# Substitutions in a nanobody against a DUF4241 protein

The target is a DUF4241 domain-containing protein from Massilimicrobiota: MNNIEKITKRDNVEYIGDIELDKECTVSDPCYNMETWCMCKLKDMLPGNYHCFIKKNNDGLVSTLYIYHEKYIREPKTMIDFVSVDSGQAGFYDSDYFIKTRGKDDEEWKWYKEICSLTYHSDSSELTGGTKDKKCCVSSSGDGDGSYPLFIHKNTKGQIVSACIQYL

The starting nanobody (VHH): QVQLVESGGGLVQPGGSLRLSCAASRSDSSGLVWGWYRQAPGKERESVASHGTRGNTYYADSVKGRFTISRDNAKNTVYLQMNSLKPEDTAVYYCTTYDRDTYRESWGQGTQVTVSS

Folding the sequences together gives this model.
């Protein structure tokens, strides 16, 4: 059984895609730009491919957004920071990608509108999550706006190999 | 780096209370996220409570309603008030900080809390 299957069976979570991360990951509501101090950063990520998952509660709200390096399944349990949310959503981004998209505040909020379509499916009225450009994953944030704990797990070399935002 | 000095641990009977303190011994602590972790023998270290820069708090389910984290910004000190203590709370408690400006974490040396009749 591969690691995606192990994780989906273990926690009743939904796989939402993969992202490629280098050493630095930005953790933020996509409505913030580089002028905002509310963003979190994770340094010393193990570079590579990460599997992304959401967990929903019985009311259909996203309760947790996870990322796991493809070679790891260890649940992130070390709380290190809080993620601020003002647009009812949050995500994990390759930091260079985030700077080039949201950080530059480009035209007509095109990127931001695309992110919103990943976290809310208007056809089904579903609050959910998704990935984009293999460089970001995002989800709706439980009850919406708020401040939510960020958890990580490090391997024996001190590199971050999994993380989650716990909304509920 | 931030130097952390913990105090307040000890031996207490079930149902009792303790208050842990952790003071930063150096420089401006603005921008620090404070935390308390604990580790019982033979078990994984777990997050207990955290206090963000904007007054937001997190508590592990096992301590909600019994433990309260608070912060005195003027003294660069964080507290953990532990009420209704249970034998399961027996552990070494570590004070931590995470610096949002430098992305560095710091750890105290730990203080023993023992809950036993």
């Amino acid at each position: 059984m591969n690691n995606i299957e192990k994780i989906t069976k273990r926690d009743n979570v939904e796989y939402i895609g993969d992202i490629e991360l280098d050493k630095e990951c930005t953790v933020s509501d996509p409505c913030y730009n580089m002028e905002t101090w509310c963003m979190c950063k994770l340094k010393d990520m193990l570079p590579g491919n990460y599997h992304c998952f959401i967990k929903k509660n019985n009311d259909g709200l996203v309760s947790t957004l996870y990322i796991y390096h493809e070679k790891y399944i260890r649940e992130p349990k070390t709380m290190i920071d809080f993620v601020s949310v003002d647009s009812g959503q949050a995500g994990f981004y390759d930091s260079d990608y985030f700077i080039k998209t949201r950080g530059k505040d480009d035209e007509e909020w095109k990127w931001y509108k695309e992110i919103c379509s990943l976290t809310y499916h208007s056809d089904s009225s579903e609050l959910t999550g998704g990935t984009k450009d293999k460089k970001c994953c995002v989800s709706s944030s439980g009850d919406g706006d708020g401040s939510y704990p960020l958890f990580i797990h490090k391997n024996t070399k001190g590199q971050i190999v999994s993380a989650c935002i716990q909304y509920l | 780096q931030v130097q952390l000095v913990e105090s307040g641990g000890g031996l207490v009977q079930p149902g009792g209370s303790l208050r842990l303190s952790c003071a930063a011994s150096r420089s401006d602590s603005s921008g620090l996220v404070w935390g308390w972790y604990r580790q019982a023998p033979g078990k994984e270290r777990e997050s207990v409570a955290s206090h963000g820069t904007r007054g937001n708090t997190y508590y592990a389910d096992s301590v909600k309603g019994r433990f309260t984290i608070s912060r005195d910004n003027a003294k660069n000190t964080v507290y953990l008030q532990m009420n209704s203590l249970k034998p399961e709370d027996t552990a070494v408690y570590y004070c931590t900080t995470y610096d949002r400006d430098t992305y560095r974490e710091s750890w105290g040396q730990g203080t023993q809390v023992t809950v036993s009749s």

The target's site centers on a strand running through M79, I80, D81 and F82. Around it lie the stretch from W37 to K43, the loop residue R74, and the strand residues S147, P149, F151 and K154. Numbering is sequential along each chain and follows no antibody scheme.

All structures and outcomes here are computed predictions, untested by experiment. Each mutant is built from and compared with the working design, the best one so far.

## Y103W

Problem: What does Y103W, a larger aromatic ring in CDR3, do?

Solution: Predicted affinity is essentially unchanged, so the starting design stays. Tyrosine lies against the target's K41 and K43. Tryptophan also reaches C40, but that extra contact brings no evident gain.

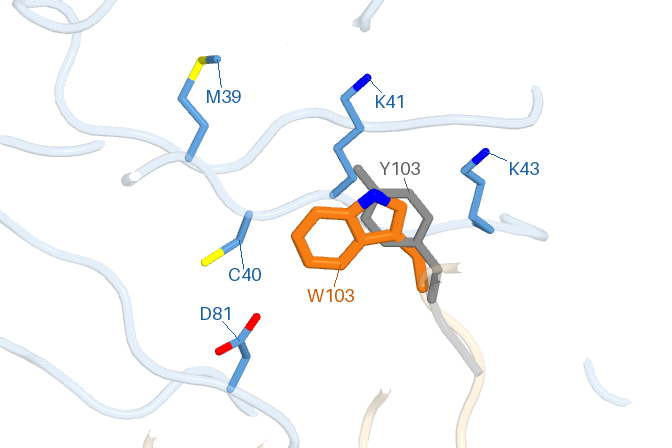
Y103W near target C40, K41 and K43, with the old side chain gray, the new one orange and target residues blue. These views use one predicted model apiece and draw its polar contacts as dashes; the discussion ignores those that don't recur across predictions.

## Y98F/Y103L

Problem: Y98F/Y103L replaces two CDR3 tyrosines with nonpolar residues. What follows?

Solution: The predicted effect is strongly negative, and the mutant is dropped. Y98 normally touches the target's I80 and D81 and hydrogen-bonds to its K41 backbone. Phenylalanine lacks the hydroxyl, while leucine removes the ring beside target K41 and K43. Either loss could matter, but the mutant cannot be placed reliably on the target.

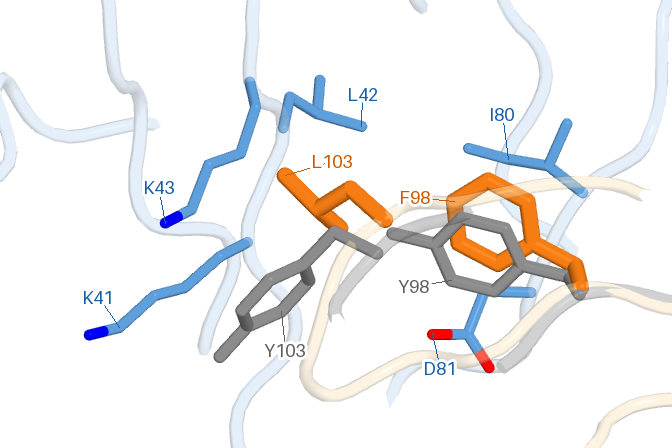
Y98F/Y103L laid onto the earlier design's pose, with target K41, K43, I80 and D81.

## R100G

Problem: How does the nanobody fare with R100G in CDR3?

Solution: Predicted affinity decreases sharply, so arginine stays. R100 forms a salt bridge with the target's D81 and hydrogen-bonds to the backbone of its W37 and M39. With glycine, no dependable binding arrangement emerges, suggesting that the long, positive side chain is an anchor.

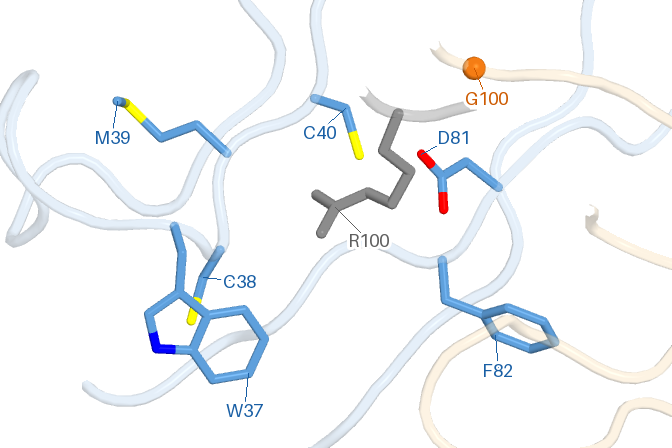
R100G with target W37, M39 and D81.

## N56S/Y103W

Problem: What happens when N56S in CDR2 accompanies Y103W?

Solution: The pair is computed to be favorable and enters the working design. Like asparagine, S56 touches the target's F82 and hydrogen-bonds to its S147, while W103 again adds target C40. Since Y103W alone is neutral, the gain probably comes from serine or from the combination, though the contacts do not show how.

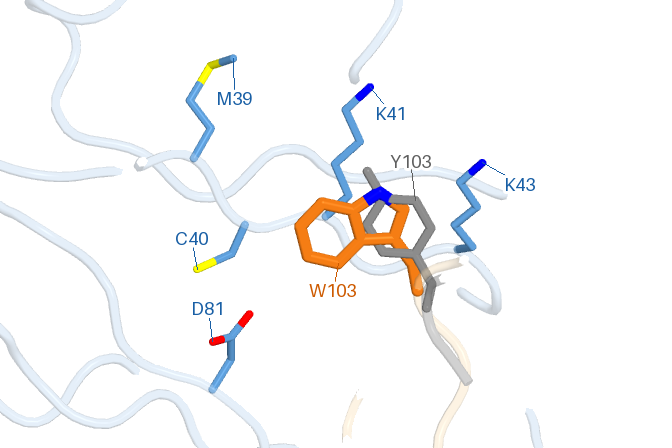
Y103W with target M39, C40, K41 and K43.

## S29L/W103H

Problem: What is the effect of S29L in CDR1 together with W103H?

Solution: Predicted affinity decreases, and neither substitution is kept. Position 29 has no lasting target contact in either form. Histidine still meets the target's K41 and K43 but misses C40, and a salt bridge from binder R104 to target D44 disappears. The smaller ring may be responsible, but S29L cannot be excluded.

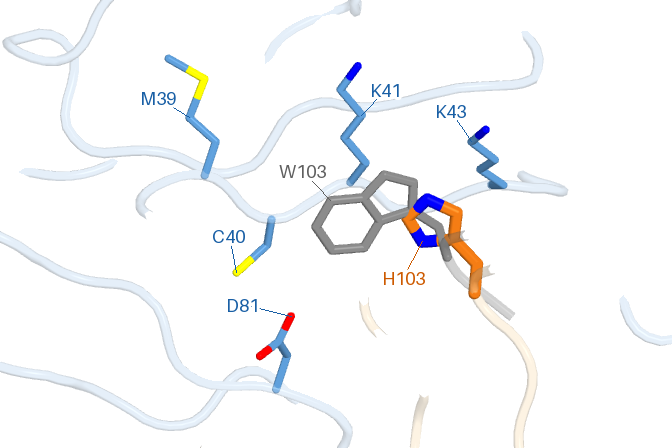
W103H beside target C40, K41 and K43.

## W103E

Problem: W103E puts a negative charge in CDR3. How does it compare?

Solution: It is computed to be highly unfavorable, and tryptophan stays. Glutamate leaves the target's C40 and K41 and hydrogen-bonds to the backbone of K43 and D44, where D44's own negative charge may repel it. The whole nanobody shifts: despite some new contacts, binder V33 loses target F82, and binder E44 trades its salt bridge with target R74 for one with K77.

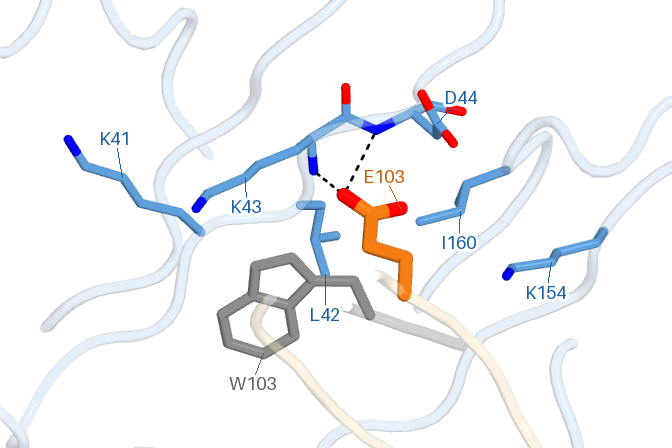
W103E with the old binder laid onto the new pose, showing target L42, K43, D44 and K154.

## Y58W

Problem: What comes of enlarging a CDR2 ring with Y58W?

Solution: Predicted affinity increases, and W58 joins the working design. Both rings rest on the target's hydrophobic patch of M79, F82, P149 and F151, which tryptophan probably covers more fully. The gain comes even though binder S47 loses its hydrogen bond to the target's K77 backbone and binder R104 its salt bridge to target D44.

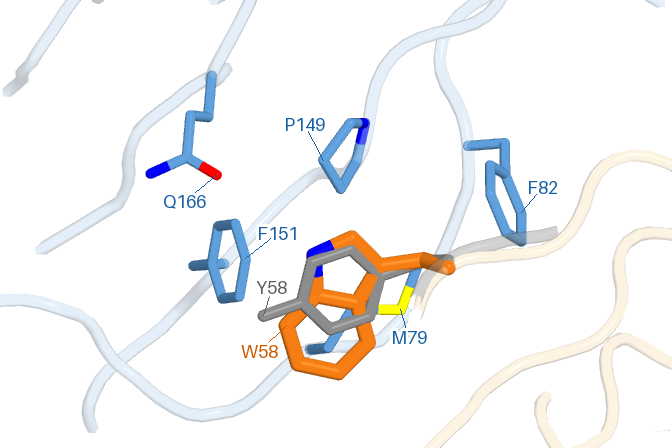
Y58W with target M79, F82, P149 and F151.

## G31Y/S56Q

Problem: G31Y/S56Q adds bulk to CDR1 and CDR2. What is the result?

Solution: The predicted effect is positive, and both are carried forward. Glutamine keeps serine's contact with target F82 and its hydrogen bond to S147, while position 31 has no stable target partner before or after. The contacts neither explain the gain nor assign it to one substitution.

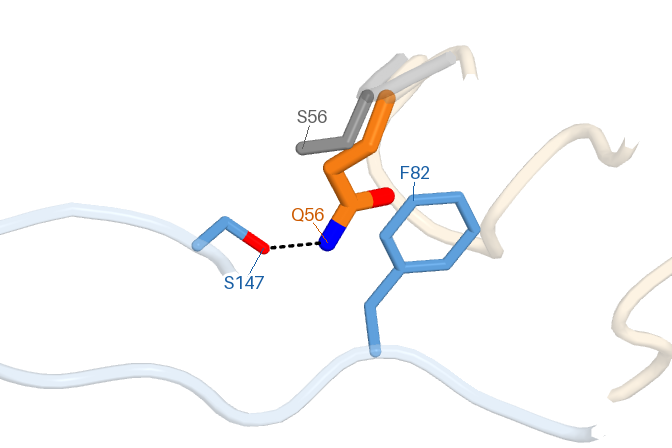
S56Q beside target F82 and S147.

## Y31L/G52S

Problem: How does Y31L fare when paired with G52S in CDR2?

Solution: There is a large decrease in predicted affinity, so the pair is discarded. L31, like tyrosine, makes no persistent contact. G52 only grazes the target's F82, whereas serine sits against it. Some contacts form elsewhere, but binder R100 loses its bond to the target's M39 backbone, and binder E105 leaves target I80. Crowding at 52 is plausible, although Y31L may contribute.

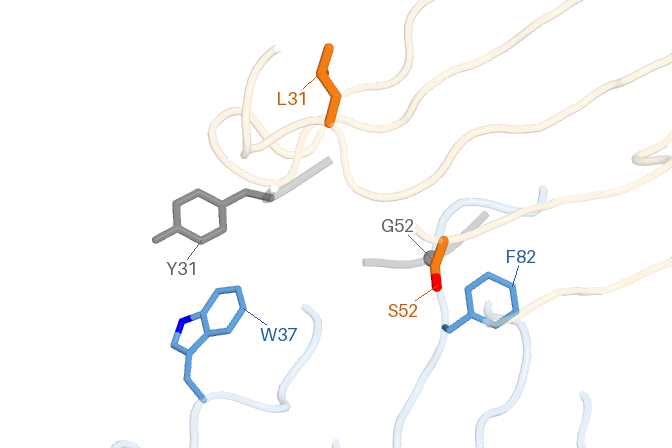
G52S and Y31L with target W37 and F82.

## T57D/R104K

Problem: What do T57D in CDR2 and R104K in CDR3 do together?

Solution: The predicted effect is neutral, and the working design stands. Position 57 just brushes the target's F82 either way, and neither residue at 104 holds a target contact, which may explain the tolerance. Binder R54 gains contact with target W37 without apparent benefit.

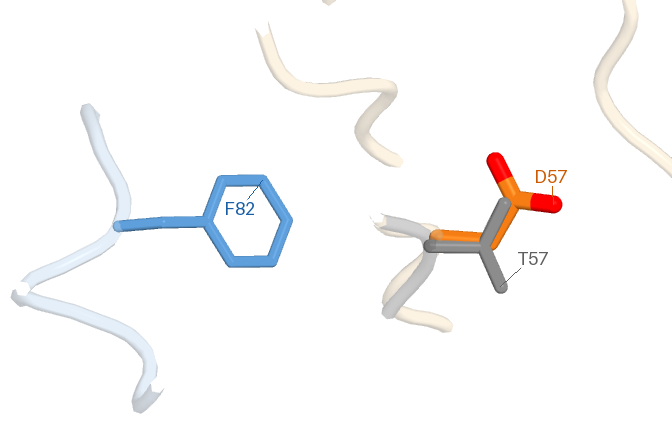
T57D near target F82.

## S50G/G52V

Problem: S50G/G52V removes one CDR2 side chain and adds another. What happens?

Solution: The mutant is computed to be very unfavorable and is set aside. In the working design, S50 nestles against the target's M79 and F82, with G52 close to F82. Glycine may leave a gap at 50, or valine may crowd 52, as suspected for serine. With no trustworthy model of this complex, both remain inferences.

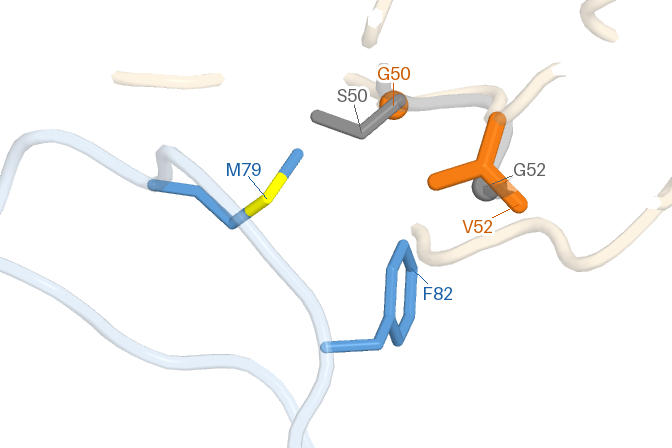
S50G/G52V with target M79 and F82.

## Y31S/W58Y

Problem: What if Y31S is combined with the reversion W58Y?

Solution: The predicted effect is negative, so Y31 and W58 remain. Position 31 still has no regular partner. Y58 meets the same hydrophobic patch as tryptophan, and binder S47 regains its bond to the target's K77 backbone. The result fits the earlier preference for tryptophan, though Y31S may share the cost.

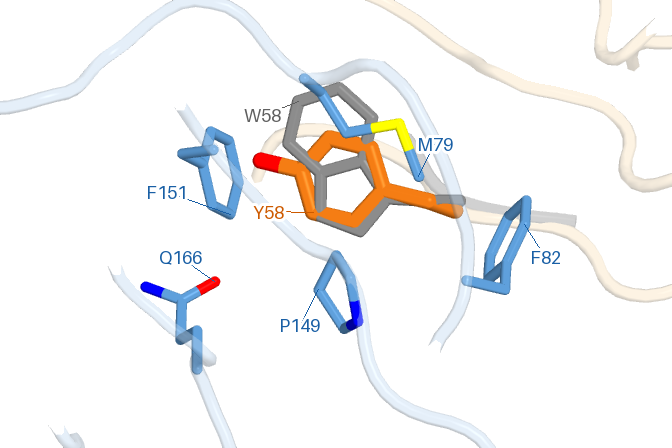
W58Y with target M79, F82, P149 and F151.

## R100M/R104N

Problem: R100M/R104N neutralizes two CDR3 charges. What is the outcome?

Solution: Predicted affinity decreases steeply, and both arginines stay. The mutant finds no convincing placement. Methionine is long but cannot reproduce R100's salt bridge to target D81 or its side-chain hydrogen bonds. Given R100G, and R104's lack of a steady partner, position 100 is the likelier cause.

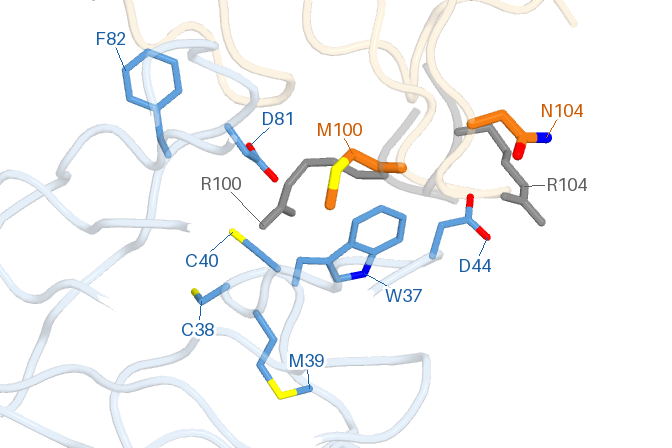
R100M/R104N with target W37, M39, D44 and D81.

## R104P

Problem: How does R104P alone affect the design?

Solution: Its predicted effect is strongly negative, and it is not adopted. Neither residue engages the target consistently, yet neighboring W103 moves from the target's C40 and K41 to I80 and I160, and binder E105 loses I80. Proline restricts the backbone and probably reshapes CDR3.

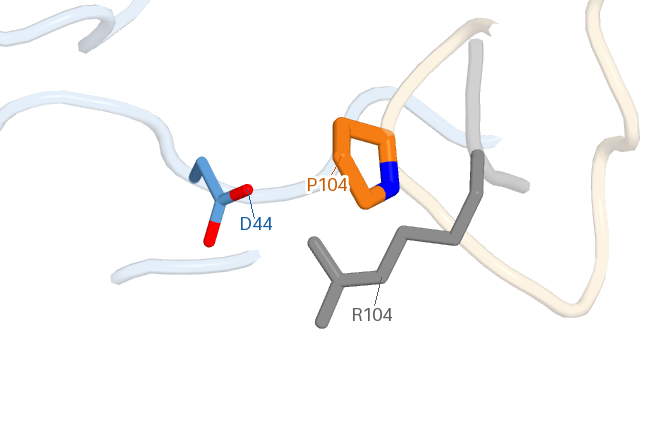
R104P with target D44.

## Y31R/Y98A

Problem: What does Y31R in CDR1 with Y98A in CDR3 give?

Solution: The pair is computed to be strongly unfavorable and is rejected. R31 finds no lasting partner. Alanine at 98 scarcely reaches the target's I80 and gives up D81 and the K41 backbone bond, while binder R100 loses its bond to target W37. Removing Y98 is the likely cause, although neither mutant at 98 isolates it.

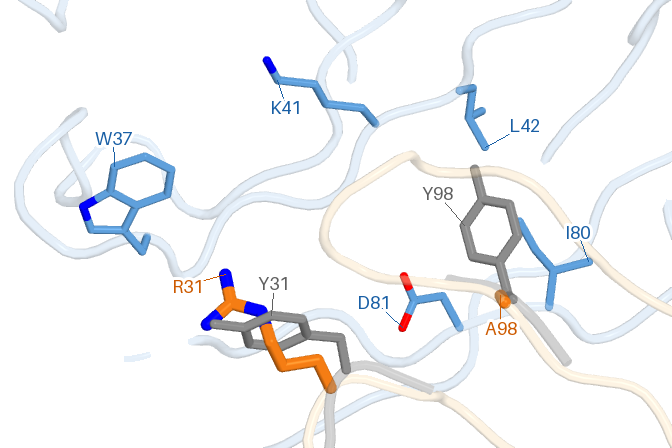
Y98A and Y31R with target W37, K41, I80 and D81.

## The final design: G31Y/N56Q/Y58W/Y103W

The best design overall has far higher predicted affinity than the start, and its interface is modelled with confidence: QVQLVESGGGLVQPGGSLRLSCAASRSDSSYLVWGWYRQAPGKERESVASHGTRGQTWYADSVKGRFTISRDNAKNTVYLQMNSLKPEDTAVYYCTTYDRDTWRESWGQGTQVTVSS

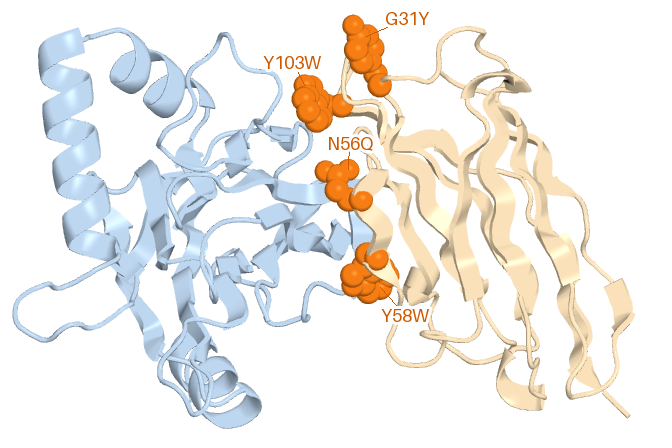
The final complex, with the target pale blue, the binder pale orange and side chains that differ from the start as orange spheres.

## What this target wants

In CDR3, the predictions favor arginine at 100, pairing with target D81 and bonding to the nearby loop backbone. They also appear to favor tyrosine at 98, whose ring and hydroxyl suit target I80 and the K41 backbone, and a large aromatic at 103 along target K41 and K43.

In CDR2, they favor tryptophan at 58 over the target's M79, F82, P149 and F151. Every residue tried at 56 is polar and hydrogen-bonds to target S147; glutamine, introduced with Y31, fares best. Binder V33, Y37, E44, S47 and E105 complete the modelled interface, but alternatives there are untested.

The predictions argue against removing R100, placing glutamate at 103 or putting proline at 104. Less directly, because the evidence comes from paired substitutions, they also discourage replacing Y98 or adding a side chain at 52 beside the target's F82.